Student: The target is the core-binding domain of the tyrosine recombinase XerD from Neisseria meningitidis. Its sequence: MEEGLIDRLLETLWLDRRLNQNTLNGYRRDLEKIARRLSQSGRMLKDADEADLAAAVYVDGEQRSSQARALSACKRLYIWME

The starting binder is a nanobody, numbered sequentially: QLQLQESGPGLVKPSETLSLTCTVSGGSSRFRLFDWGWIRQPPGKGLEWIGDIDSTRITNYNPSLENRVTISVDTSKNQFSLKLSSVTAADTAVYYCARVIREPGGPPEIDVRGQGTLVTVSS

What is the site like?

Tutor: It is mostly helical, mixing charged and hydrophobic side chains. All structures and outcomes here are computed, not measured.

Student: The first step changes binder Ile101 and Glu103 to Gln, in CDR3. Ile101 rests on target Arg76 and Ile79; Glu103 hydrogen-bonds to target Tyr27 and salt-bridges Arg76. Would this strengthen the grip?

Tutor: No, the predicted grip weakens. Gln101 touches only Ile79, and Gln103 only hydrogen-bonds to Arg76. Losing the charge pair probably hurts.

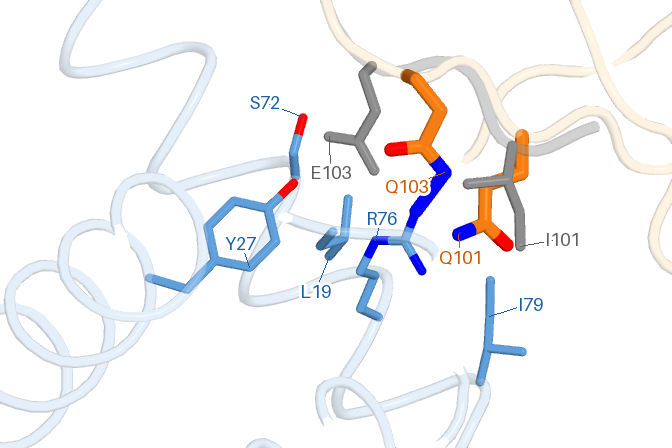
Ile101 and Glu103 to Gln near target Tyr27, Arg76 and Ile79, with old side chains gray, new ones orange and target residues blue. These views use one predicted model apiece and draw its polar contacts as dashes; the text goes by what most predictions agree on, which may be fewer bonds.

Student: Next come Arg30 to Trp and Leu33 to Tyr in CDR1, with Arg99 to Lys in CDR3. Arg30 hydrogen-bonds to the target backbone at Lys46 and Ala48, Leu33 lies against target Leu71, Lys75 and Tyr78, and Arg99 pairs with target Glu82. Improvement or regression?

Tutor: A large predicted regression. No reliable complex emerges, so contacts cannot explain it.

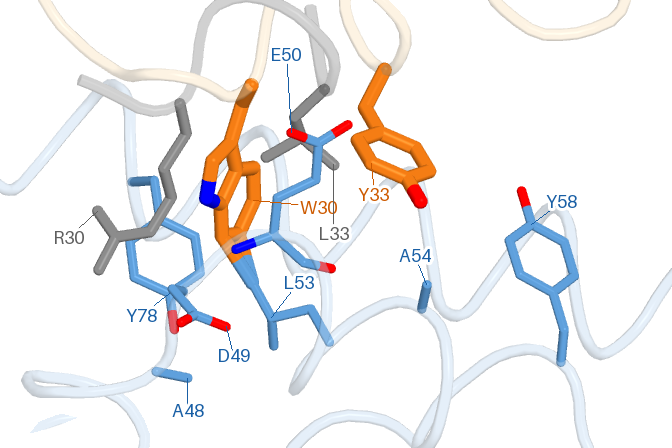
Arg30 to Trp and Leu33 to Tyr near target Glu50, Leu53 and Tyr78.

Student: Binder Ser28's backbone hydrogen-bonds to target Glu82. Can Ser28 to His, with the salt-bridging Glu103 to Val, out-bind the running best?

Tutor: No, it is predicted to fall short. His28 has no stable contact, and Val103 only grazes target Ser72 and Arg76, again suggesting that an acid belongs here.

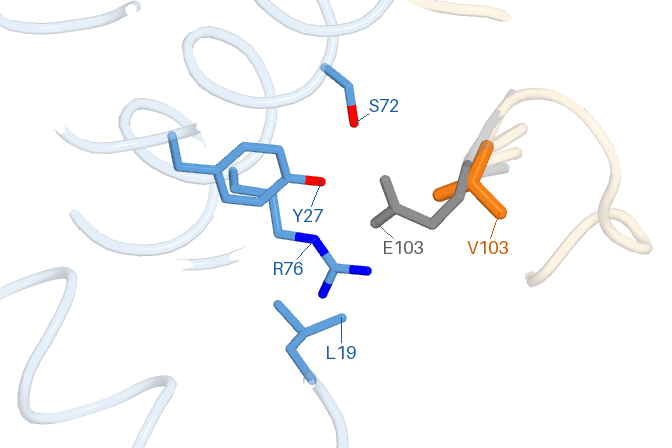
Glu103 to Val near target Tyr27, Ser72 and Arg76.

Student: Take Asn60 to Lys, Arg102 to Lys and Glu103 to Asp. Asn60, in CDR2, has no lasting contact, Arg102 brushes target Ser72, and Glu103 holds target Tyr27 and Arg76. Should I expect a boost?

Tutor: Yes, a boost is predicted, making this the running best. Asp103 keeps both bonds and meets target Leu19, Lys102's backbone bonds to Ser72, and Lys60 stays free. The shorter acid may fit more snugly, though it isn't tested alone.

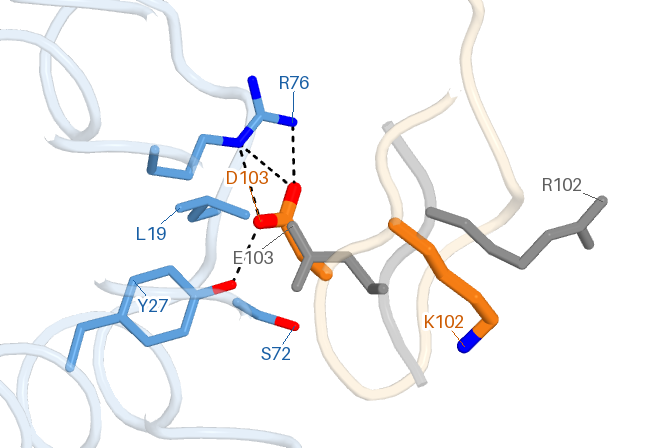
Glu103 to Asp and Arg102 to Lys near target Leu19, Tyr27, Ser72 and Arg76.

Student: Now Arg32 to Tyr, Ile101 to Leu and Asp111 to Ile. Arg32 salt-bridges target Glu50; the others touch target Ile79, with Asp111 near the target's like-charged Glu82. Would the grip tighten?

Tutor: No, predicted binding stays roughly where it was. Tyr32 lies against target Glu50 and Leu53, Leu101 leaves Ile79, and Ile111 stays on it. Relieved repulsion may offset the lost contacts.

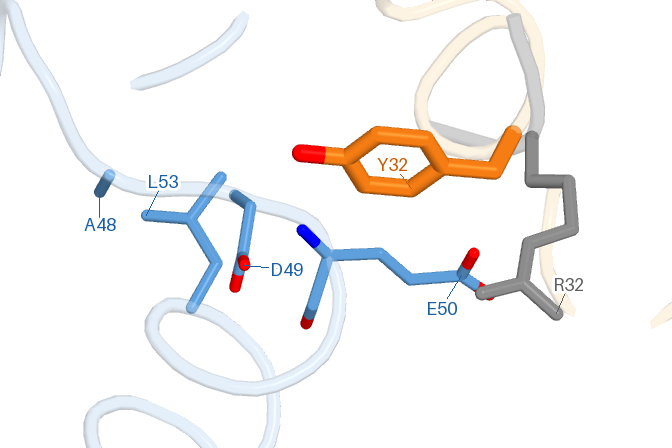
Arg32 to Tyr near target Glu50 and Leu53.

Student: What about Arg30 to Lys, Phe31 to Lys and Lys102 to Thr? Arg30 holds the target backbone, while the others bond through their own backbones to target Glu50 and Ser72. Better or worse?

Tutor: Neither; it is predicted to perform on par. Lys30 keeps the bond to target Ala48 but not Lys46. The other two bonds persist, plausibly because they need no particular side chain.

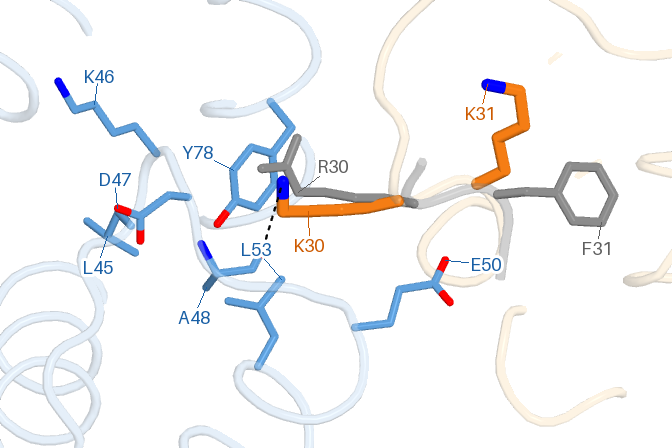
Arg30 and Phe31 to Lys near target Lys46, Ala48 and Glu50.

Student: Binder Thr56, in CDR2, skims target Tyr58, and binder Gly106, in CDR3, has no regular partner. Can Thr56 to Asn with Gly106 to Ser beat the running best?

Tutor: Yes, it is predicted to, and both carry forward. Asn56 hydrogen-bonds to Tyr58, Ser106 brushes target Arg18 and Leu19, and binder Pro104's backbone bonds to target Thr23. Either mutation could contribute through these polar contacts.

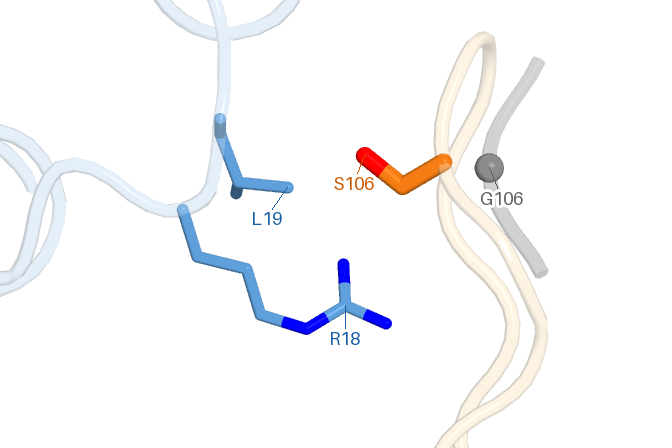
Gly106 to Ser near target Arg18 and Leu19.

Student: Consider Arg30 to Glu, Arg32 to Asn and Asp111 to Tyr. On the target, Arg30 holds the backbone, Arg32 leans on Glu50 and Asp111 grazes Ile79. Is a boost likely?

Tutor: No, expect a steep decline. Asn32 bonds to Glu50 and Tyr111 covers Ile79, but Glu30 loses the backbone bonds and sits near target Glu82. That charge reversal is a plausible culprit.

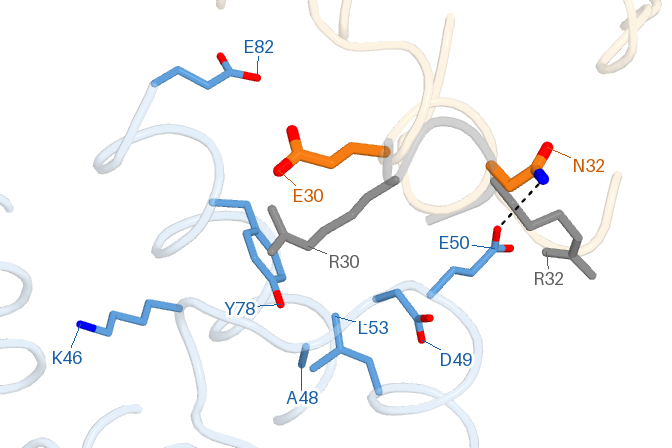
Arg30 to Glu and Arg32 to Asn near target Glu50, Tyr78 and Glu82.

Student: Binder Ser28 now hardly reaches target Glu82, while binder Arg32 rests on target Glu50. Would Ser28 to Asn with Arg32 to Lys strengthen binding?

Tutor: No, modelled binding is about the same. Asn28 hydrogen-bonds to target Tyr78 and Glu82, and Lys32 stays on Glu50. The new bonds may merely replace bonds to water.

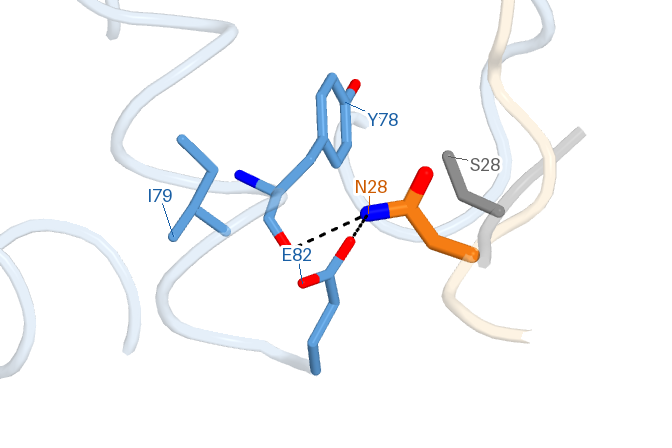
Ser28 to Asn near target Tyr78 and Glu82.

Student: Next are Arg32 to Lys, Arg99 to Val and Asp103 to Phe. Arg32 touches target Glu50; the others salt-bridge target Glu82 and Arg76, respectively. Improvement or regression?

Tutor: A large predicted regression, with no trustworthy structure to inspect. Removing two salt bridges is my suspicion, since Lys32 is tolerated in the previous step.

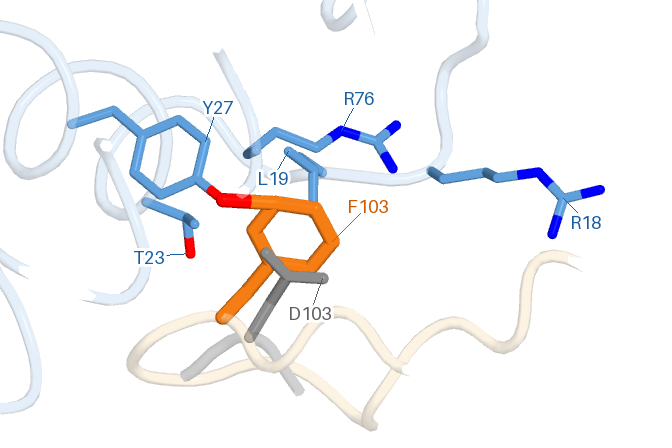
Asp103 to Phe near target Leu19, Tyr27 and Arg76.

Student: Can Arg32 to Trp with Asp103 to Glu out-bind the running best? Arg32 still touches target Glu50, and Asp103 target Leu19, Tyr27 and Arg76.

Tutor: No, it falls short in the prediction. Trp32 adds packing and Glu103 keeps those partners, but binder Ile101 leaves Arg76 and binder Pro104 leaves target Thr23. The longer acid may displace the loop, though Trp32 could share the blame.

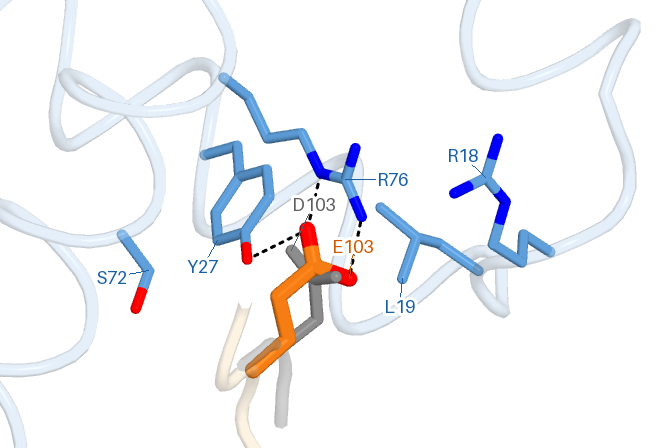
Asp103 to Glu near target Leu19, Tyr27 and Arg76.

Student: Binder Ser106 brushes target Arg18 and Leu19, and binder Glu109 salt-bridges target Arg18 and Arg76. Should I expect Ser106 to Gly with Glu109 to Gln to boost binding?

Tutor: No, expect a decline. Gly106 loses contact, Gln109 only hydrogen-bonds to Arg76, and binder Pro104 loses its bond to target Thr23. Lost charge and added flexibility could both matter.

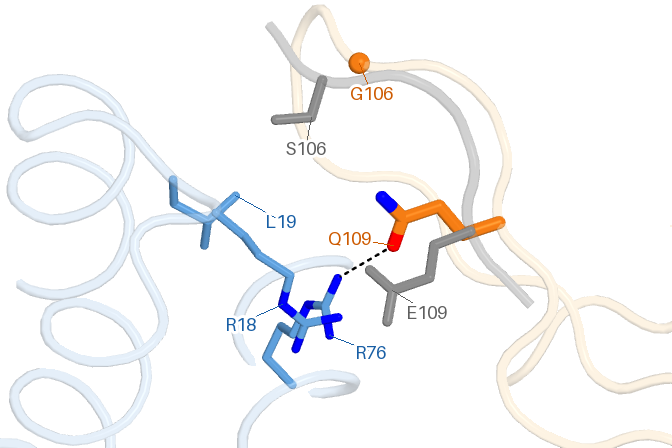
Glu109 to Gln and Ser106 to Gly near target Arg18, Leu19 and Arg76.

Student: Now Phe34 to Tyr and Lys102 to Arg. Phe34, in CDR1, lies against target Lys75 and Ile79; Lys102's backbone bonds to target Ser72. Is that an improvement?

Tutor: A slight predicted improvement, giving a new running best. Both keep their contacts, while binder Leu33 and Asp103 gain packing against target Leu53 and Tyr27, respectively. The loops may settle better, but the cause is unclear.

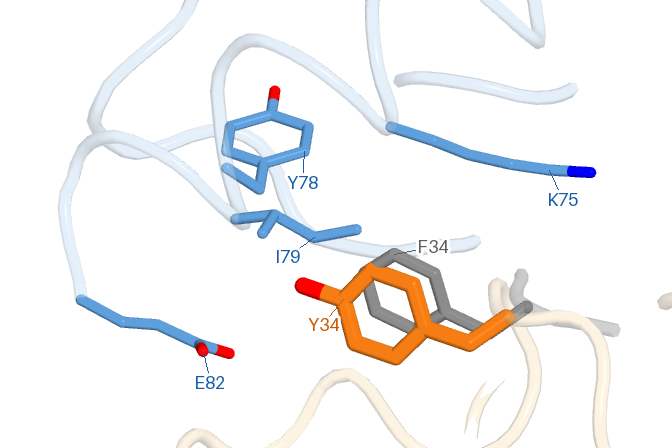
Phe34 to Tyr near target Lys75 and Ile79.

Student: Can Arg102 to Lys with Glu109 to Gln out-bind that? Arg102 bonds to target Ser72, and Glu109 bridges target Arg18 and Arg76.

Tutor: No, the prediction is a tie. Lys102 keeps the backbone bond, and Gln109 hydrogen-bonds to both arginines. With binder Ser106 and Tyr34 present, a neutral amide apparently suffices.

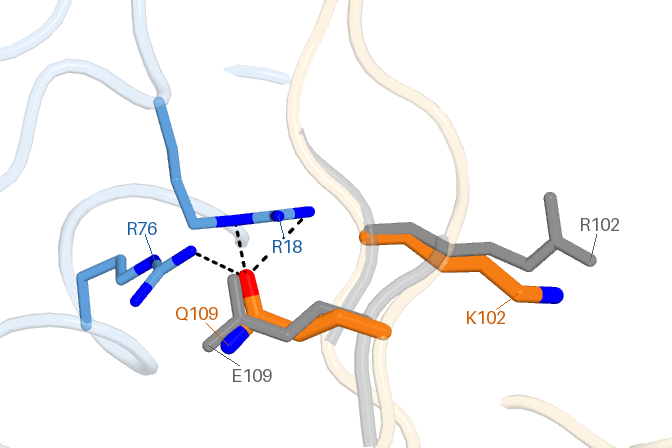
Glu109 to Gln and Arg102 to Lys near target Arg18 and Arg76.

Student: Which design is best overall?

Tutor: The one carrying Tyr34, Asn56, Lys60, Asp103 and Ser106, predicted to bind far better than the start: QLQLQESGPGLVKPSETLSLTCTVSGGSSRFRLYDWGWIRQPPGKGLEWIGDIDSNRITKYNPSLENRVTISVDTSKNQFSLKLSSVTAADTAVYYCARVIRDPGSPPEIDVRGQGTLVTVSS

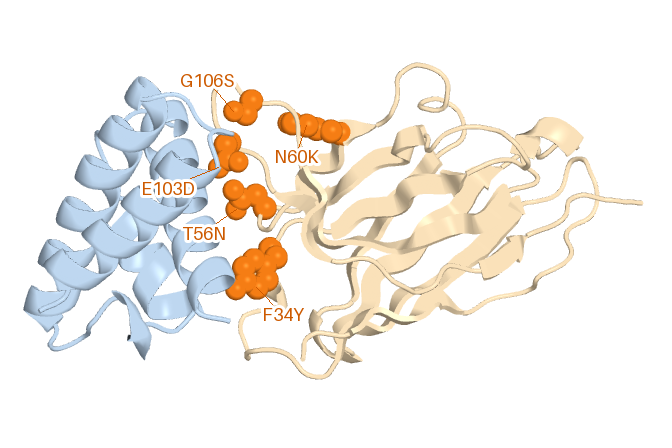
The final complex, target pale blue and binder pale orange, with side chains that differ from the start as orange spheres.

Student: So what does this target want?

Tutor: The predictions favor a short acid at binder position 103, facing target Tyr27 and Arg76, and a hydrogen-bond acceptor at 109, facing target Arg18 and Arg76. They also favor the binder's small polar Asn56 and Ser106 together.

The best model keeps binder Leu33, Tyr34 and Ile101 as nonpolar packing along the target helix bearing Lys75 and Ile79. Around them, binder Arg30 donates hydrogen bonds to the target backbone, while binder Asp35 and Arg99 pair with target Lys75 and Glu82.

Designs fare worse with a neutral residue at binder position 103, Trp or Glu at 30, or Arg99 replaced. Because the mutations come in groups, each of these preferences remains an inference.